# Fitting an antibody to a PepSY domain

A tryptophan, one of two side by side in a loop, is the landmark of this site on a PepSY domain-containing protein from an unclassified Rhizobacter. The binder is an antibody Fv, numbered sequentially along each chain. Every structure and outcome here is a model's prediction, untested at the bench.

Target: MTSDEAIAFTRSLAAERGWPVLEPVHAERRRPWWVMAPRWIVVSNWGSRGTSVRVEIDDRTGKVLLQGYLPR

Starting design: VH: EVQLQQSGPELVKPGASVKMSCKASGYTFTDYYIHWNKQSHGKSLEWIGYINTDEGETGYNHKFKGKATLTVDKSSSTAYMDVRTLTSEDSAVYYCGRNYESAIGYWGQGTTLTVSS VL: DVLMTQTPLSLPVSLGDQASISCRSSQTLVDKFGDIYLEWYLQKPGQSPKLLIYKASNRFSGVPDRFSGSGSGTDFTLKISRVEAEDLGVYYCFQDLHEPFTFGGGTKLEIK

Predicted structure:
């Protein structure tokens, strides 16, 4: 999965949920030391205070590991 | 239910090595990391390191590099810690733990190591 | 290494009192995503430690709601709204953002 694919998936998921996606959208591939597989962390409204869409996606399977519309 | 059963107490002489075990049950062993921690009598805990039980990758506290070696045996769902060149300062209770998120969520009962001349 | 400073070192209480334990870190425990890497453990006499609170404020499974965690950045607090005899022991904070991961020195909760 590429960063553009992760962002596109996140925009689609947010649209289904009715969550506004404020720019910019940041995507970062990470493997936190405690997890067995890398994931994409996608966050809207990046670099600003306020509510953002956050979605975490398993890089290999495409499964949604976390999703929400949360204050930062 | 998650269980971590540690090996029994050890009484050893200075200069020797010891290898203690942590047998896991109640979950898929290779889905979680194992931490090791040290607690000297009457003192706080010190984090020794972790091991990725699937790939065998380790992270060590620099204070324990060269002192402790972490390994796993996937077939027996067992983690091991080897502590070498023992001194009286290595006398402690040693705990293994399985992660929950980044935290240490489940703890073994501890292995008491006594290093005495 | 991140220094974790707990206060007080000893906290004598009567049963039913509220207890408050402080943990201060020498570096921020918040990552760039806003996640907080601070845990609280209780070690009862003769037992191994048990996880109480993870990510500063989330109660682990089976932990009574009289335990609450708060704080962000470098200052964190564990509160027990009504101390029971089973709450006695040593409380440790733990950070897992910066390797090597480090524990606080402990706070002993004891009955007067």
């Amino acid at each position: 999965m590429t960063s553009d694919e992760a962002i596109a998936f996140t925009r689609s998921l947010a649209a289904e949920r009715g969550w506004p996606v404020l720019e910019p959208v940041h995507a970062e591939r990470r493997r936190p030391w405690w997890v067995m597989a890398p994931r994409w962390i996608v966050v809207s409204n990046w670099g600003s205070r306020g509510t953002s869409v956050r979605v975490e996606i398993d890089d290999r399977t495409g499964k949604v590991l976390l999703q929400g519309y949360l204050p930062r | 239910e998650v269980q971590l059963q540690q090996s029994g107490p050890e009484l050893v002489k200075p200069g020797a090595s010891v290898k203690m075990s942590c047998k896991a049950s109640g979950y898929t062993f290779t889905d979680y990391y194992i931490h090791w921690n040290k607690q000297s009598h009457g003192k706080s805990l010190e984090w020794i390191g972790y091991i990725n039980t699937d790939e065998g990758e380790t992270g060590y506290n620099h204070k324990f590099k060269g002192k402790a070696t972490l390994t796993v045996d996937k077939s027996s769902s067992t983690a091991y810690m080897d502590v070498r060149t023992l001194t009286s300062e290595d006398s402690a209770v040693y705990y293994c733990g399985r992660n929950y998120e980044s935290a240490i969520g489940y703890w073994g009962q501890g292995t008491t190591l006594t290093v005495s001349s | 290494d991140v220094l974790m400073t707990q206060t007080p070192l000893s906290l004598p209480v009567s049963l039913g009192d509220q207890a408050s334990i402080s943990c201060r870190s020498s570096q921020t425990l918040v990552d760039k995503f806003g996640d907080i890497y601070l845990e609280w453990y209780l070690q009862k006499p003769g037992q191994s430690p048990k996880l109480l609170i993870y990510k500063a404020s989330n109660r682990f499974s089976g932990v009574p709601d009289r335990f609450s965690g708060s704080g962000s950045g470098t200052d964190f607090t564990l509160k027990i709204s009504r101390v029971e005899a089973e709450d006695l022991g040593v409380y440790y904070c733990f950070q897992d953002l910066h390797e090597p991961f480090t524990f606080g020195g402990g706070t002993k909760l004891e009955i007067k």

The heavy and light chains both meet the target loop carrying Trp33, Trp34 and Met36, while light CDR-L1 reaches across neighbouring target strands. Each round is compared with the reference, the best design so far.

## Round 1

What does light Y37L do in CDR-L1?

Prediction: Binding is sharply reduced. Light Tyr37 rests against target Trp34, whereas the leucine variant cannot be placed reliably. A shorter, nonaromatic side chain probably supports the indole ring less well.

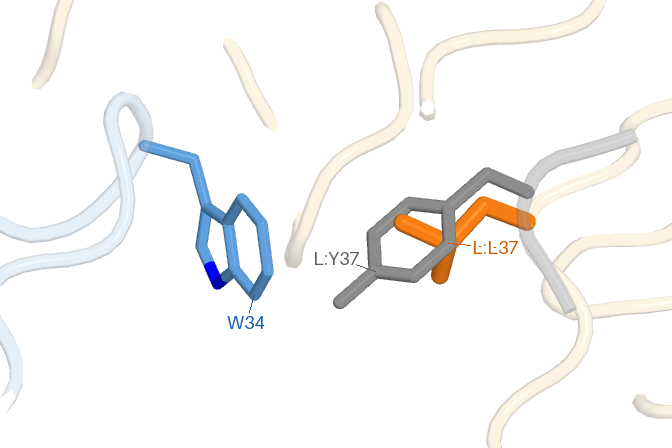
Light Y37L beside target Trp34, with the old side chain gray, the new one orange and target residues blue. Dashes in these pictures mark polar contacts in a single prediction; some don't hold up in repeat predictions, and the text doesn't count them.

## Round 2

How does heavy S102Y fare in CDR-H3?

Prediction: The variant binds more weakly. Heavy Ser102 touches target Trp34, and with tyrosine no dependable pose emerges. The long, rigid ring may not fit here.

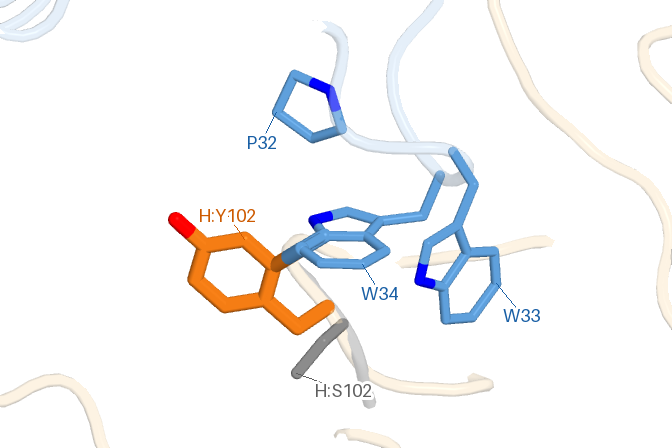
Heavy S102Y with target Pro32, Trp33 and Trp34.

## Round 3

What follows from heavy N52T in CDR-H2?

Prediction: The swap is deleterious. Threonine meets target Met36 just as asparagine does, but heavy Glu55 loses its salt bridge to target Arg31, and light Phe33 leaves target Arg54. The branched side chain may unsettle its loop.

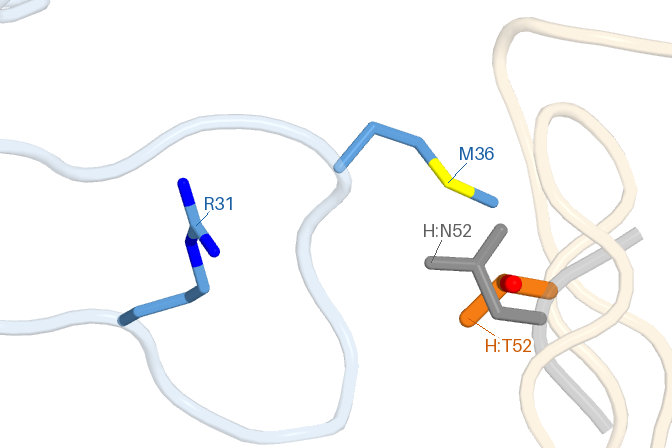
Heavy N52T with target Arg31 and Met36.

## Round 4

What about heavy T30R and Y33M in CDR-H1, together with light F33D in CDR-L1?

Prediction: Binding falls steeply. In the reference, heavy Thr30 grazes target Met36, and heavy Tyr33 covers target Trp33, Trp34 and Met36. Light Phe33 lies across target Glu28, Arg30, Ile41, Val43, Trp46 and Arg54. The variant has no trustworthy pose. Aspartate seems ill suited to that partly hydrophobic patch, though any of the swaps could contribute.

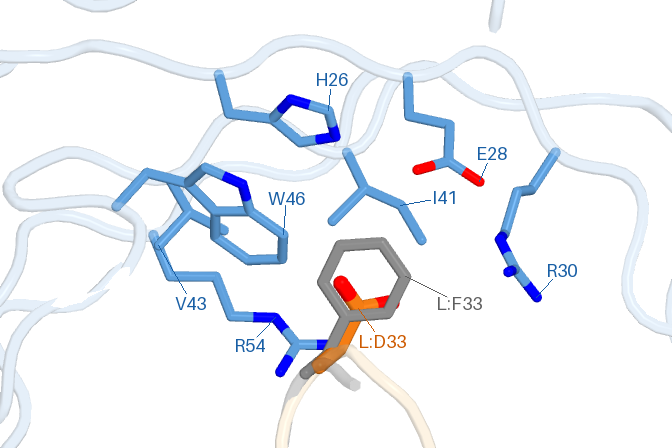
Light F33D, overlaid on the reference pose, with target Glu28, Arg30, Ile41, Val43, Trp46 and Arg54.

## Round 5

And light F33L on its own?

Prediction: Binding is reduced. The broad contact of light Phe33 gives way to an uncertain placement. Leucine is hydrophobic too, so the size and flat face of the ring probably matter.

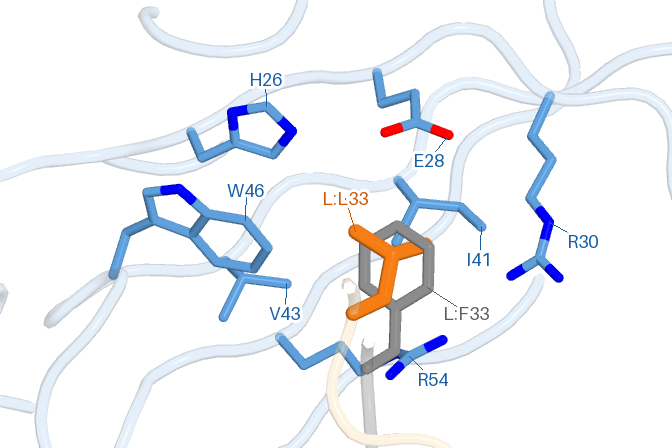
Light F33L with target Ile41, Val43, Trp46 and their neighbours.

## Round 6

How do heavy Y33S in CDR-H1 and heavy N99W and S102L in CDR-H3 combine?

Prediction: Together they are deleterious. Heavy Ser33 retains tyrosine's hydrogen bond to the target Trp33 backbone but none of its packing. Heavy Trp99 leans on target Trp34 in place of asparagine's hydrogen bond to that residue's backbone. Heavy Leu102 only brushes the same tryptophan, and light Tyr37 loses it. The fit around this loop seems loosened, with no single swap clearly responsible.

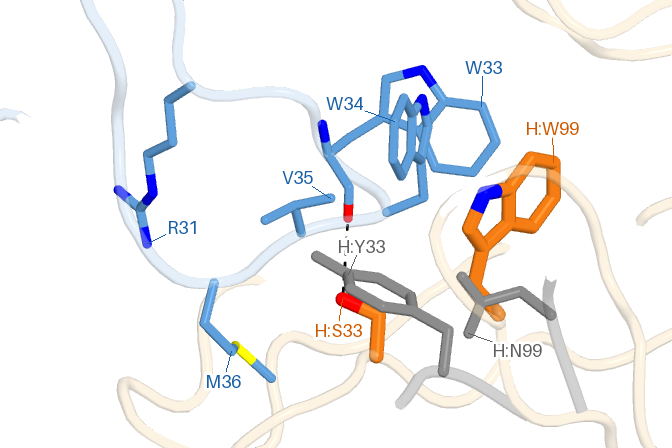
Heavy Y33S and N99W with target Arg31, Trp33, Trp34, Val35 and Met36.

## Round 7

What happens with light K32W in CDR-L1?

Prediction: The variant binds far more weakly. Light Lys32 forms a salt bridge with target Glu28, lies against target Trp46 and makes a backbone hydrogen bond to target Arg72. Tryptophan leaves the pose unresolved. Losing the charge pair and adding bulk probably outweigh any relief from repulsion by nearby target Arg30.

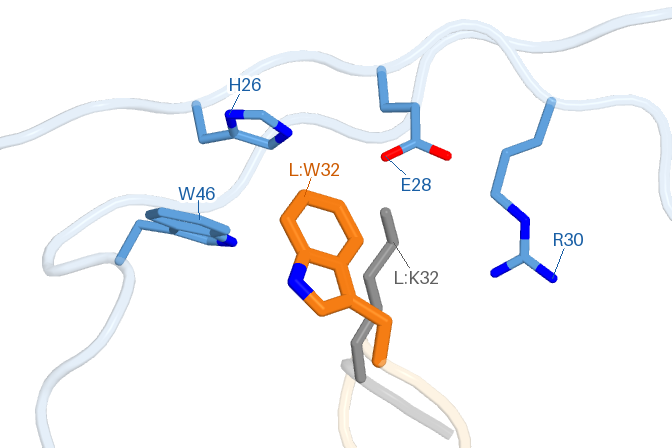
Light K32W with target His26, Glu28, Arg30 and Trp46.

## Round 8

Where do heavy Y33T and S102I lead, with light D96N in CDR-L3?

Prediction: Binding is improved, and this design becomes the reference. Heavy Thr33 keeps contact with target Trp34 and Met36 while giving up tyrosine's packing and hydrogen bond at target Trp33. Light Asn96 now settles against that tryptophan, which aspartate only skims. Heavy Ile102, like serine, meets target Trp34, and light Phe33 loses its packing against target Arg54. A more hydrophobic, less charged setting may suit the two indoles, but the credit cannot be divided.

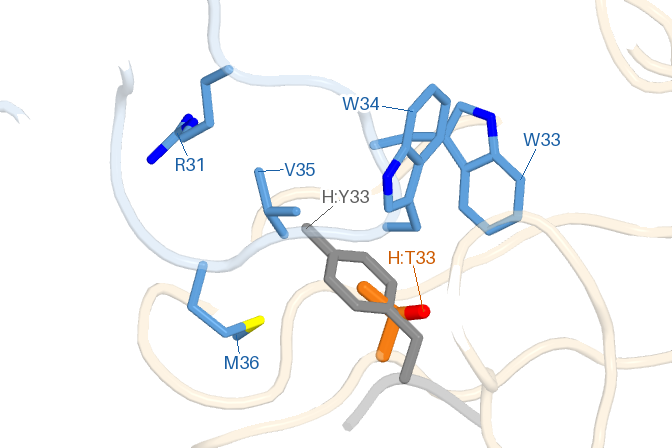
Heavy Y33T with target Arg31, Trp33, Trp34, Val35 and Met36.

## Round 9

What comes of heavy D31W in CDR-H1, heavy I102L, and light F101M in CDR-L3?

Prediction: The set is strongly deleterious. In the reference, heavy Asp31 grazes target Met36, heavy Ile102 meets target Trp34, and light Phe101 supports target Trp33. The variant finds no convincing placement. Reshaping the partners of both tryptophans may be costly, as may the added bulk.

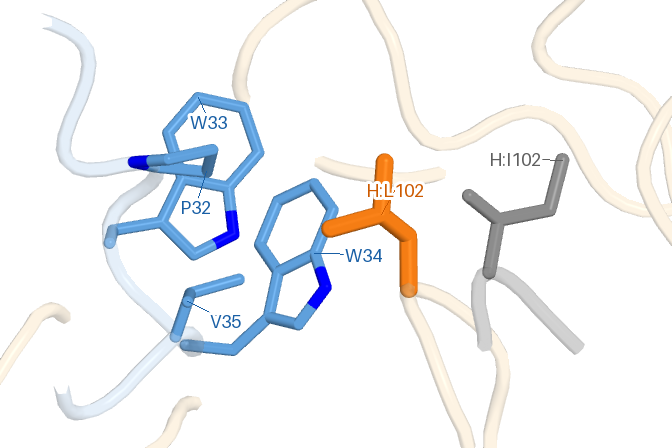
Heavy I102L with target Pro32, Trp33, Trp34 and Val35.

## Round 10

How does heavy I102E fare alongside light F33M and Y37L?

Prediction: Binding is greatly reduced. Heavy Ile102 and light Tyr37 both flank target Trp34, and light Phe33 covers the strands; without them, the model cannot settle on a pose. Light Y37L is already damaging alone in round 1, so the costs of glutamate and methionine remain unknown.

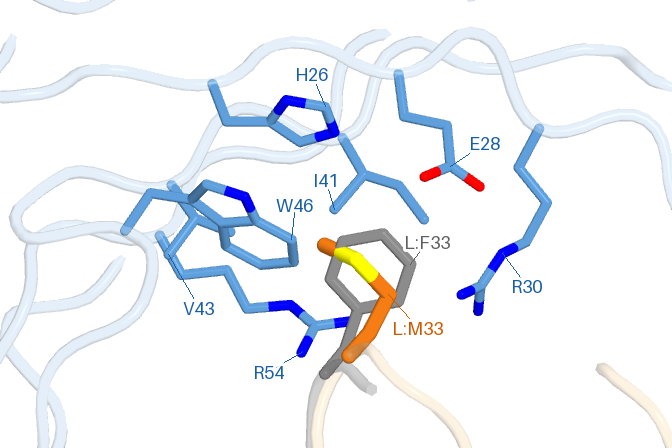
Light F33M with target Ile41, Val43, Trp46 and their neighbours.

## Round 11

What about heavy D31T, heavy T53K in CDR-H2, and light F101I?

Prediction: The variant binds much more weakly. Heavy Thr31 gains a firmer contact with target Met36, while heavy Lys53 loses threonine's faint one. Light Ile101 still meets target Trp33, but its surroundings rearrange. Heavy His35 shifts from that tryptophan to target Trp34, light Asn96 lets go, and heavy Trp47 moves in. Heavy Thr33 replaces heavy Asn99 in hydrogen bonding to the target Trp34 backbone. New contacts evidently need not mean a better fit.

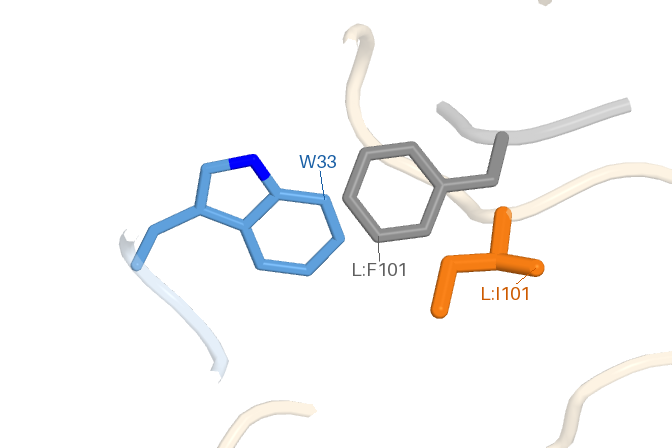
Light F101I beside target Trp33.

## Round 12

What follows from heavy Y32N in CDR-H1, with light D31L and D35Y in CDR-L1?

Prediction: Binding drops sharply. In the reference, light Asp31 and Asp35 form salt bridges with target Arg30 and Arg54 respectively, while heavy Tyr32 hardly reaches target Met36. The variant's position is uncertain. Removing both acids is a plausible cause, though neither is tested alone.

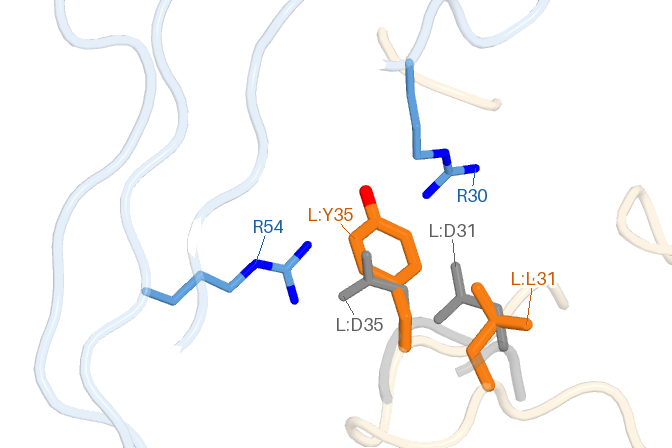
Light D35Y and D31L, overlaid on the reference pose, with target Arg30 and Arg54.

## Round 13

What does heavy E101D do in CDR-H3?

Prediction: The swap is essentially neutral and is not kept. Either acid only brushes target Trp34, so shortening the side chain probably disturbs little.

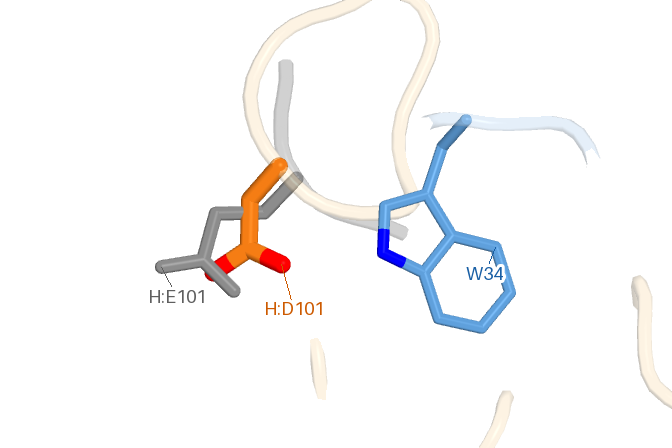
Heavy E101D beside target Trp34.

## Round 14

How do heavy N52D, light K32F and light F33Y combine?

Prediction: They are highly deleterious. In the reference, heavy Asn52 meets target Met36, light Lys32 pairs with target Glu28, and light Phe33 spans the strands. No reliable complex emerges for the variant. Losing the lysine's charge echoes round 7, but the other swaps may also hurt.

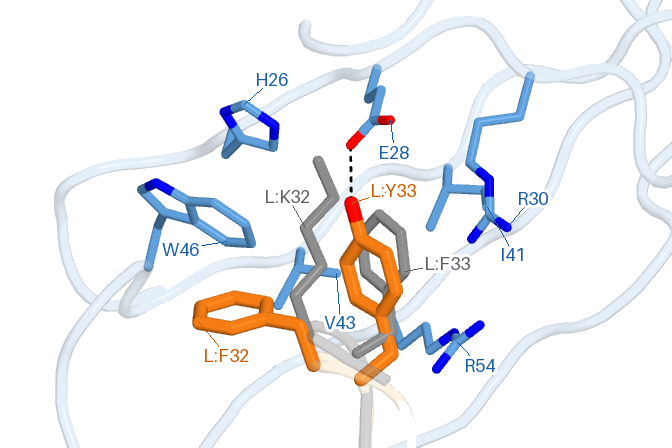
Light F33Y and K32F with target Glu28, Arg30, Trp46 and their neighbours.

## Round 15

What happens with heavy Y32K?

Prediction: The variant binds more tightly and becomes the reference. Lysine, like tyrosine, scarcely reaches target Met36, and the salt bridge from light Asp31 to target Arg30 disappears. These contacts do not explain the gain.

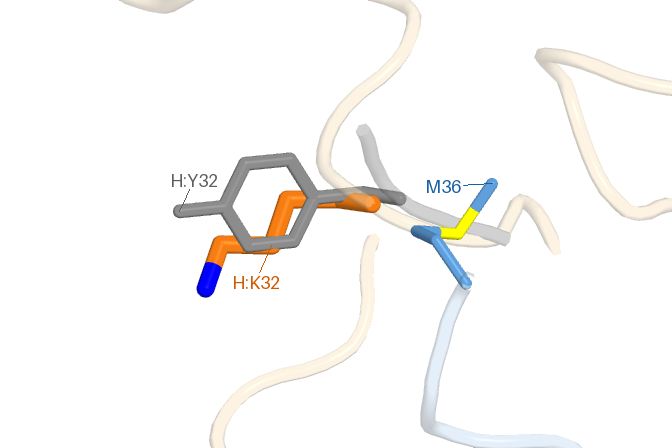
Heavy Y32K beside target Met36.

## What this target wants

The best design carries heavy Y32K, Y33T and S102I with light D96N. It is predicted to bind far more tightly than the start, although confidence in its interface is moderate.

Final design: VH: EVQLQQSGPELVKPGASVKMSCKASGYTFTDKTIHWNKQSHGKSLEWIGYINTDEGETGYNHKFKGKATLTVDKSSSTAYMDVRTLTSEDSAVYYCGRNYEIAIGYWGQGTTLTVSS VL: DVLMTQTPLSLPVSLGDQASISCRSSQTLVDKFGDIYLEWYLQKPGQSPKLLIYKASNRFSGVPDRFSGSGSGTDFTLKISRVEAEDLGVYYCFQNLHEPFTFGGGTKLEIK

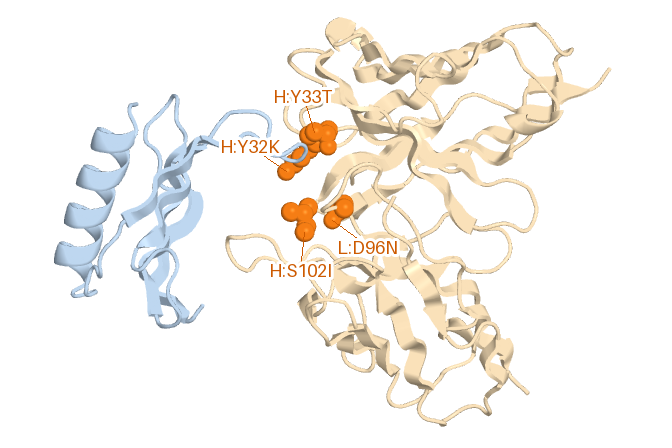
The final complex, target pale blue and binder pale orange, with side chains that differ from the start as orange spheres.

The predictions favor a close fit around both target tryptophans. Heavy His35 and Tyr50 and light Asn96 and Phe101 surround target Trp33. Target Trp34 sits against aromatic light Tyr37 and the compact, branched heavy Thr33 and Ile102, with heavy Asn99 hydrogen bonding to its backbone. Beside target Met36, heavy Asn52 is preferred to threonine.

Over the strands, the predictions favor phenylalanine at light 33, covering target Ile41, Val43 and Trp46, with complementary charges nearby: light Lys32 for target Glu28 and light Asp35 for target Arg54. On the loop, heavy Glu55 and Glu57 pair with target Arg31. At the margin, lysine is favored at heavy 32, and either acid serves at heavy 101.

The clearest things to avoid are leucine in place of the rings at light 33 and 37, tryptophan at light 32, and tyrosine at heavy 102. Preferences drawn from combined swaps are less certain.